# Designing an antibody Fv against the ribonuclease P protein component

The target is the ribonuclease P protein component from Bacillota.

Target sequence: MNKDQTLRNNKEFRYVYDKGKSFANKYIVMFFIKNELGFNRVGFSTTKKLGNSVVRNKFKRRMKESYRLNKDKFKQGYDIVFLSRPSAKDIDYKSIESAILHLGKISKLLIKG

Starting Fv, with VH and VL each numbered sequentially: VH: QVQLQESGPGLVKPSETLSLTCTVSGFFVDFDSWHWVRQAPGKGLEWLGVIYPDGGTDYNTPFTSRLTISVDTSKNQFSLKLSSVTAADTAVYYCARLGTNYDLHWGQGTLVTVSS VL: EIVLTQSPDFQSVTPKEKVTITCRASQSVKKDLHWYQQKPDQSPKLLIKHASTLVSGIPSRFSGSGSGTDFTLTINSLEAEDAATYYCQQDDSSLTTFGQGTKLEIK

All structures and binding outcomes below are computed predictions, and none has been measured.

## Round 1: VH Tyr52 to Ala

VH Tyr52, in CDR-H2, rests against Arg14 and Tyr17 on a target helix. With Ala in its place, the design ranks worse than the start, so Tyr stays. No reliable pose emerges, but a methyl group is probably too short to cover those two side chains.

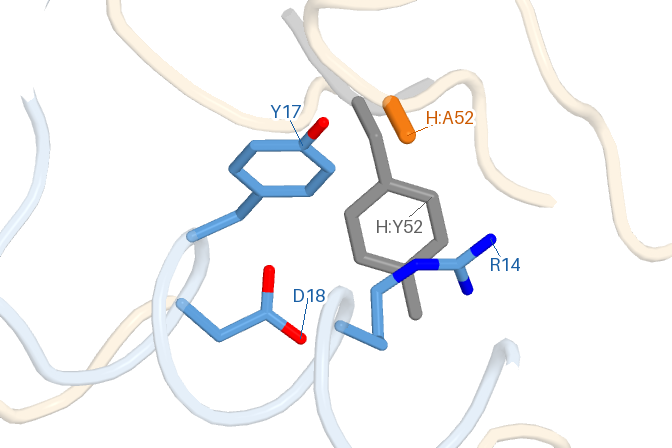
VH Tyr52 to Ala, with the old side chain in gray, the new one in orange, and target Arg14, Tyr17 and Asp18 in blue. Throughout, dashed lines are the polar contacts of just the one model drawn; the description keeps to bonds found in a majority of the models.

## Round 2: VH Phe31 to Met

In CDR-H1, VH Phe31 makes a backbone hydrogen bond to target Ser22 and lies against target Ala24, Val29 and Arg85. Met outperforms it in silico by a wide margin, and this variant becomes the best design so far.

Met keeps the hydrogen bond and the Ala24 and Val29 contacts, and trades Arg85 for packing against target Ser22 and Phe23. A flexible hydrophobic chain may follow this strand more closely than a rigid ring can.

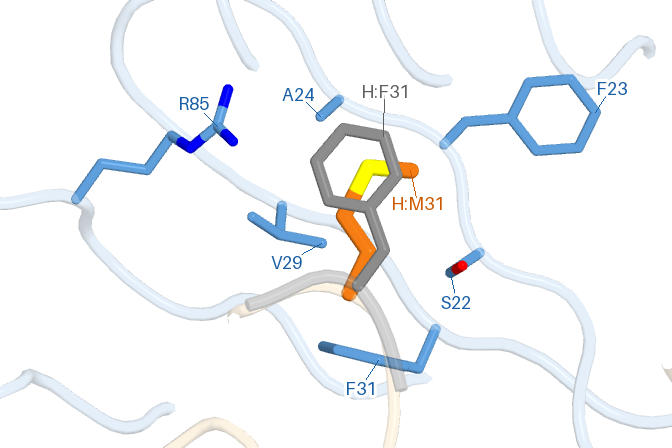
VH Phe31 to Met, with target Ser22, Phe23, Ala24, Val29 and Arg85.

## Round 3: VH Pro53 to Phe

VH Pro53, in CDR-H2, nestles against the rings of target Tyr17 and Phe31. Predicted affinity decreases sharply with Phe, and Pro is retained. The variant cannot be placed with confidence. The larger ring may not fit, and the loop also loses proline's backbone restraint.

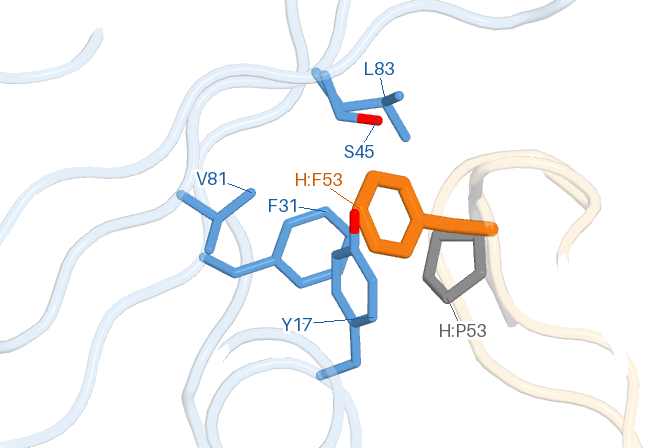
VH Pro53 to Phe, overlaid on the earlier pose, with target Tyr17, Phe31 and Leu83.

## Round 4: VL Ser94 to Leu

VL Ser94, in CDR-L3, has no consistent contact with the target. The Leu variant ranks about level with the best design so far and is not adopted. Leu does reach target Lys11 and Arg14, but touching such flexible, charged side chains may be worth little.

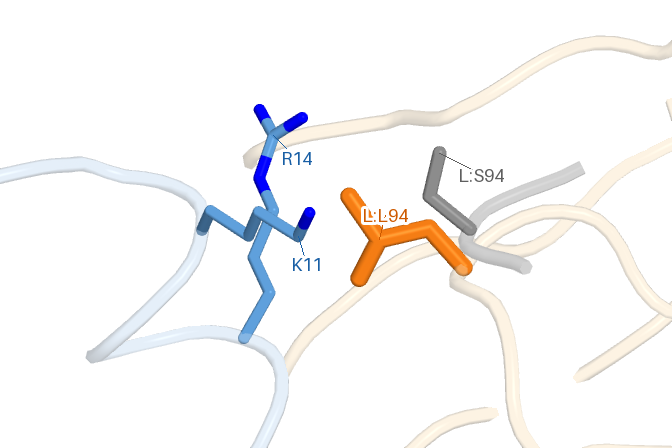
VL Ser94 to Leu, with target Lys11 and Arg14.

## Round 5: VH Asp54 to Ile

In CDR-H2, VH Asp54 hydrogen-bonds to target Tyr17 and Ser45 and also leans on Tyr17. Ile is predicted to impair binding severely, so Asp stays. There is no dependable pose to inspect, but a branched hydrocarbon cannot accept hydrogen bonds and would likely leave the target's hydroxyls without a partner.

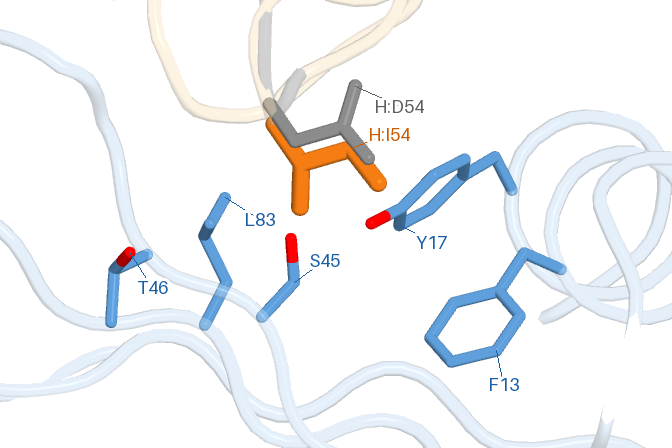
VH Asp54 to Ile, overlaid on the earlier pose, with target Tyr17, Ser45 and Leu83.

## Round 6: VH Gly99 to Pro

VH Gly99, in CDR-H3, only grazes target Asp18. Pro leaves predicted affinity essentially unchanged and is not kept. It makes no lasting contact itself, while neighboring VH Thr100 comes to rest on Asp18, so one minor contact may simply replace another.

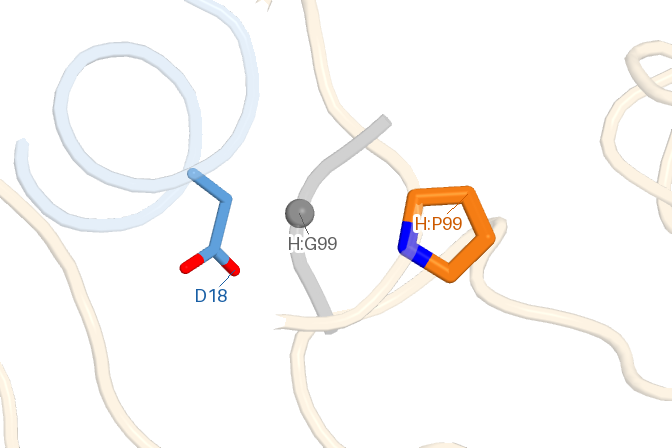
VH Gly99 to Pro, with target Asp18.

## Round 7: VH Asp30 to Glu

VH Asp30, in CDR-H1, forms a salt bridge with target Arg85. The Glu variant underperforms in silico and is dropped. The salt bridge survives, but VH Met31 loses contact with target Val29. Accommodating the extra methylene may nudge the loop, showing how a conservative mutation can disturb a neighbor.

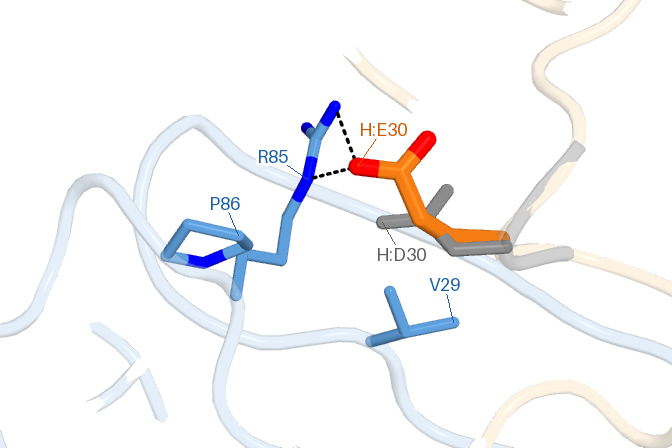
VH Asp30 to Glu, with target Val29, Arg85 and Pro86.

## Round 8: VH Thr100 to Val

In the best design so far, VH Thr100 of CDR-H3 has no stable target contact. Val ranks about the same, and Thr remains. This similarly shaped side chain does not engage the target either. VH Asn101 stops touching target Lys19, apparently at little cost.

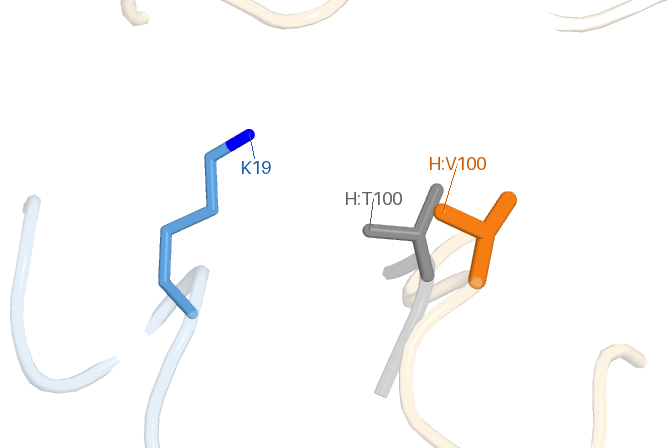
VH Thr100 to Val, with target Lys19.

## Round 9: VH Asp54 to Leu and VL Asp91 to Leu

VH Asp54 hydrogen-bonds to target Tyr17 and Ser45, while VL Asp91, in CDR-L3, forms a salt bridge with target Lys19. Together the mutations greatly decrease predicted affinity, and neither is kept. No trustworthy pose results. Leu can supply neither polar interaction, a plausible cause, but each mutation's share of the loss is unknown.

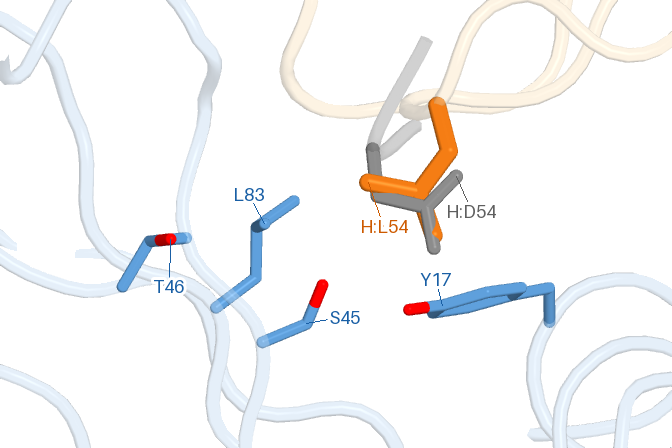
VH Asp54 to Leu, with target Tyr17, Ser45, Thr46 and Leu83.

## Round 10: VH Tyr52 to Asp

VH Tyr52 still covers target Arg14 and Tyr17. The Asp variant ranks far worse than the best design so far and is discarded. Its placement is uncertain. Like Ala, Asp probably lacks reach, and its negative charge may also be repelled by nearby target Asp18.

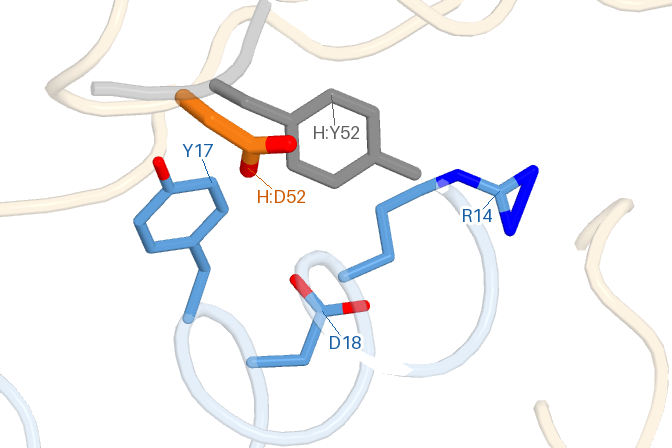
VH Tyr52 to Asp, overlaid on the earlier pose, with target Arg14, Tyr17 and Asp18.

## Round 11: VH Tyr102 to Asp

VH Tyr102, in CDR-H3, hydrogen-bonds to both the backbone and the side chain of target Ser22. Asp is predicted to impair binding, so Tyr is kept. The Fv adopts a different pose, in which Asp102 forms salt bridges with target Arg61 and Arg62. These seem not to compensate for giving up the original arrangement at Ser22.

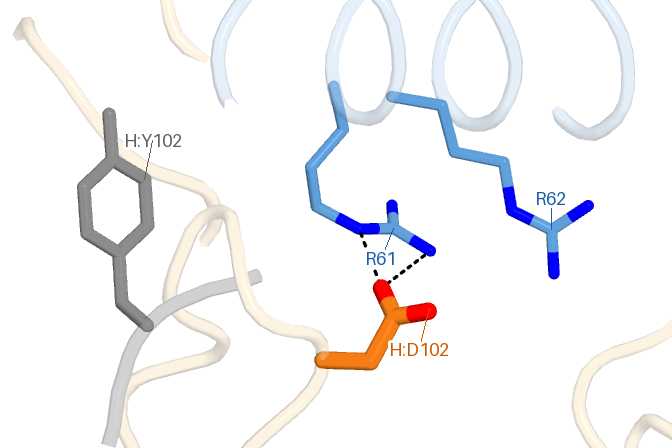
VH Tyr102 to Asp, with the earlier binder overlaid on the new pose beside target Arg61 and Arg62.

## Round 12: VH Tyr52 to Arg

Arg now replaces the VH Tyr52 ring that lies on target Arg14 and Tyr17. Predicted affinity increases, and Arg52 joins Met31 in the best design so far.

Arg preserves both contacts and also lies against target Asp18, forming a salt bridge with it. That gain seems to outweigh having a positive charge close to Arg14. Taken with the Ala and Asp variants, this suggests that the position rewards length and a charge complementary to Asp18.

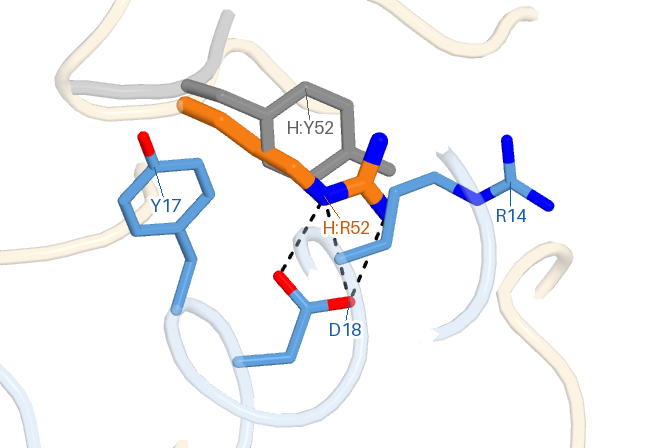
VH Tyr52 to Arg, with target Arg14, Tyr17 and Asp18.

## Round 13: VH Met31 to Glu

VH Met31 stretches over target Ser22, Phe23, Ala24 and Val29, with a backbone hydrogen bond to Ser22. Glu underperforms heavily in silico, and Met stays. Although the pose is unresolved, burying a carboxylate on this largely nonpolar patch would probably be costly.

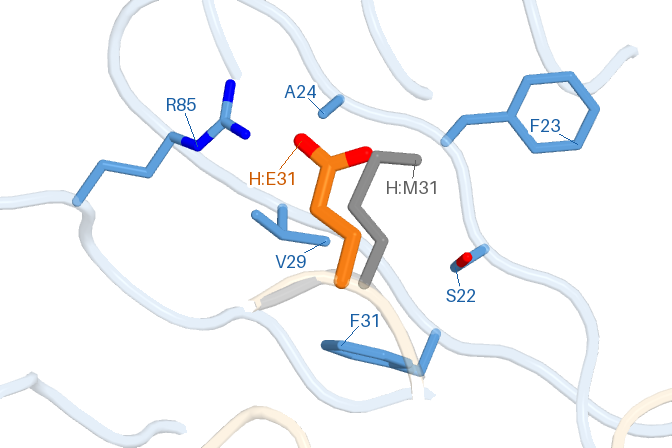
VH Met31 to Glu, overlaid on the earlier pose, with target Ser22, Phe23, Ala24 and Val29.

## Round 14: VH Asp30 to Glu and VH Pro53 to Ala

VH Asp30 pairs with target Arg85, and VH Pro53 sits against target Tyr17 and Phe31. The double mutant ranks much worse and is set aside.

The pose shifts. Glu30 keeps the salt bridge, but Ala53 touches only target Phe31. VH Met31 again loses target Val29, and VL Asp91 loses a backbone hydrogen bond to target Lys19. Glu30 alone is unfavorable in round 7, and Ala53 may add to the damage, though it is not tested alone.

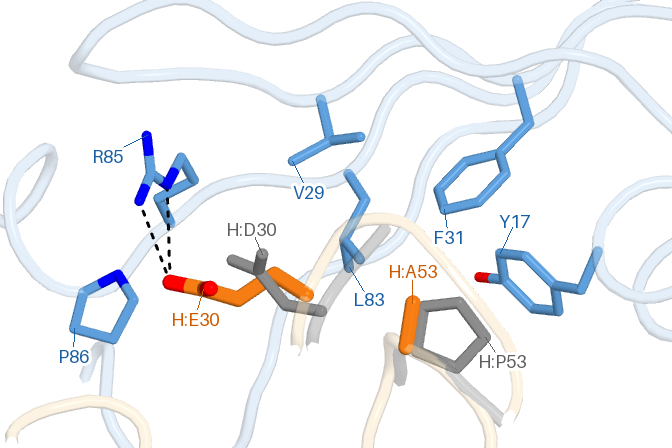
VH Asp30 to Glu and VH Pro53 to Ala, with target Tyr17, Val29, Phe31 and Arg85.

## Round 15: VH Ser33 to Tyr

VH Ser33, in CDR-H1, hydrogen-bonds to target Asp18. With Tyr, predicted affinity decreases steeply, so Ser is retained. No convincing pose is found. Both residues carry a hydroxyl, but Tyr holds it much farther out, on a ring that likely crowds the target helix.

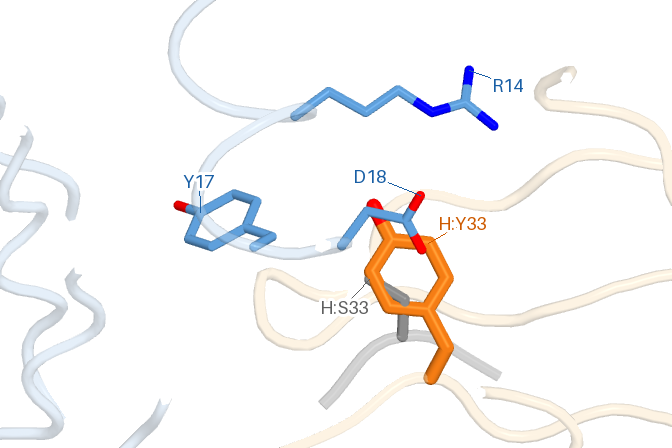
VH Ser33 to Tyr, with target Arg14, Tyr17 and Asp18.

## Round 16: VH Asp32 to Ser and VH Gly99 to Asn

VH Asp32, in CDR-H1, only brushes target Tyr17 and Phe31, and VH Gly99 has a similarly faint contact with target Asp18. The pair is predicted to improve binding, and both mutations enter the best design so far.

Ser32 just skims target Phe31. Asn99 hydrogen-bonds to the backbone of target Asp18 and Gly20 and lies against Lys19. VH Ser33 also gains a hydrogen bond to the target Tyr17 backbone and packing against Asp18. These added contacts plausibly explain the gain, but neither mutation can be credited separately.

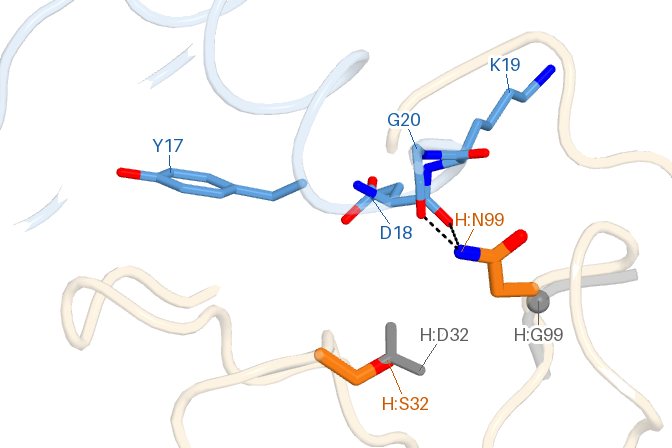
VH Asp32 to Ser and VH Gly99 to Asn, with target Tyr17, Asp18, Lys19 and Gly20.

## Round 17: VH Asn101 to Gln

VH Asn101, in CDR-H3, now hydrogen-bonds to the backbone of target Lys19 and touches target Lys21. Gln performs about equally in silico, so Asn stays. The longer amide makes the same contacts, which likely explains the tie, although VH Tyr102 no longer rests on Lys21.

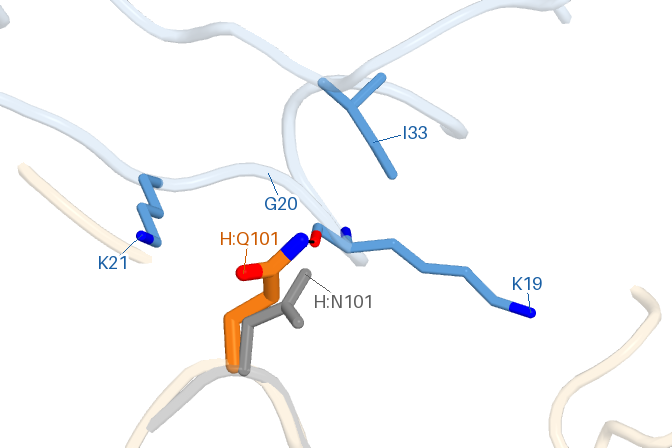
VH Asn101 to Gln, with target Lys19, Gly20, Lys21 and Ile33.

## The final design

The best design overall comes from round 16 and ranks far better than the start, with a confidently predicted interface. It carries VH Phe31 to Met, Asp32 to Ser, Tyr52 to Arg and Gly99 to Asn, with VL unchanged.

Final sequence: VH: QVQLQESGPGLVKPSETLSLTCTVSGFFVDMSSWHWVRQAPGKGLEWLGVIRPDGGTDYNTPFTSRLTISVDTSKNQFSLKLSSVTAADTAVYYCARLNTNYDLHWGQGTLVTVSS VL: EIVLTQSPDFQSVTPKEKVTITCRASQSVKKDLHWYQQKPDQSPKLLIKHASTLVSGIPSRFSGSGSGTDFTLTINSLEAEDAATYYCQQDDSSLTTFGQGTKLEIK

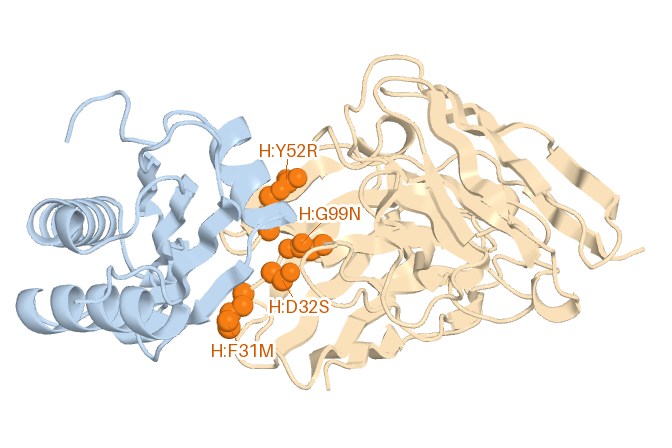
The whole final complex, with the target in pale blue, the binder in pale orange, and side chains that differ from the start as orange spheres.

## What this target wants from a binder

On the target's strands, the predictions favor a flexible hydrophobic residue, VH Met31, across Ser22, Phe23, Ala24 and Val29. Around it, they prefer the short acid VH Asp30 facing target Arg85, and VH Tyr102 hydrogen-bonding to target Ser22.

Along the target's helix, they favor long, positive VH Arg52 and small, polar VH Ser33 at Asp18, with compact VH Pro53 and the hydrogen-bond acceptor VH Asp54 at Tyr17. Amides at VH 99 and 101 meet the target backbone from Asp18 to Gly20, with Asn99 supported only in combination with VH Ser32. Modelled salt bridges join VH Asp58 to target Arg14, and VL Asp32 and Asp91 to target Lys19, though none is tested alone.

The predictions disfavor aromatic bulk at VH 33 or 53, acids at VH 31, 52 or 102, a short side chain at VH 52, a longer acid at VH 30 and a hydrophobic residue at VH 54.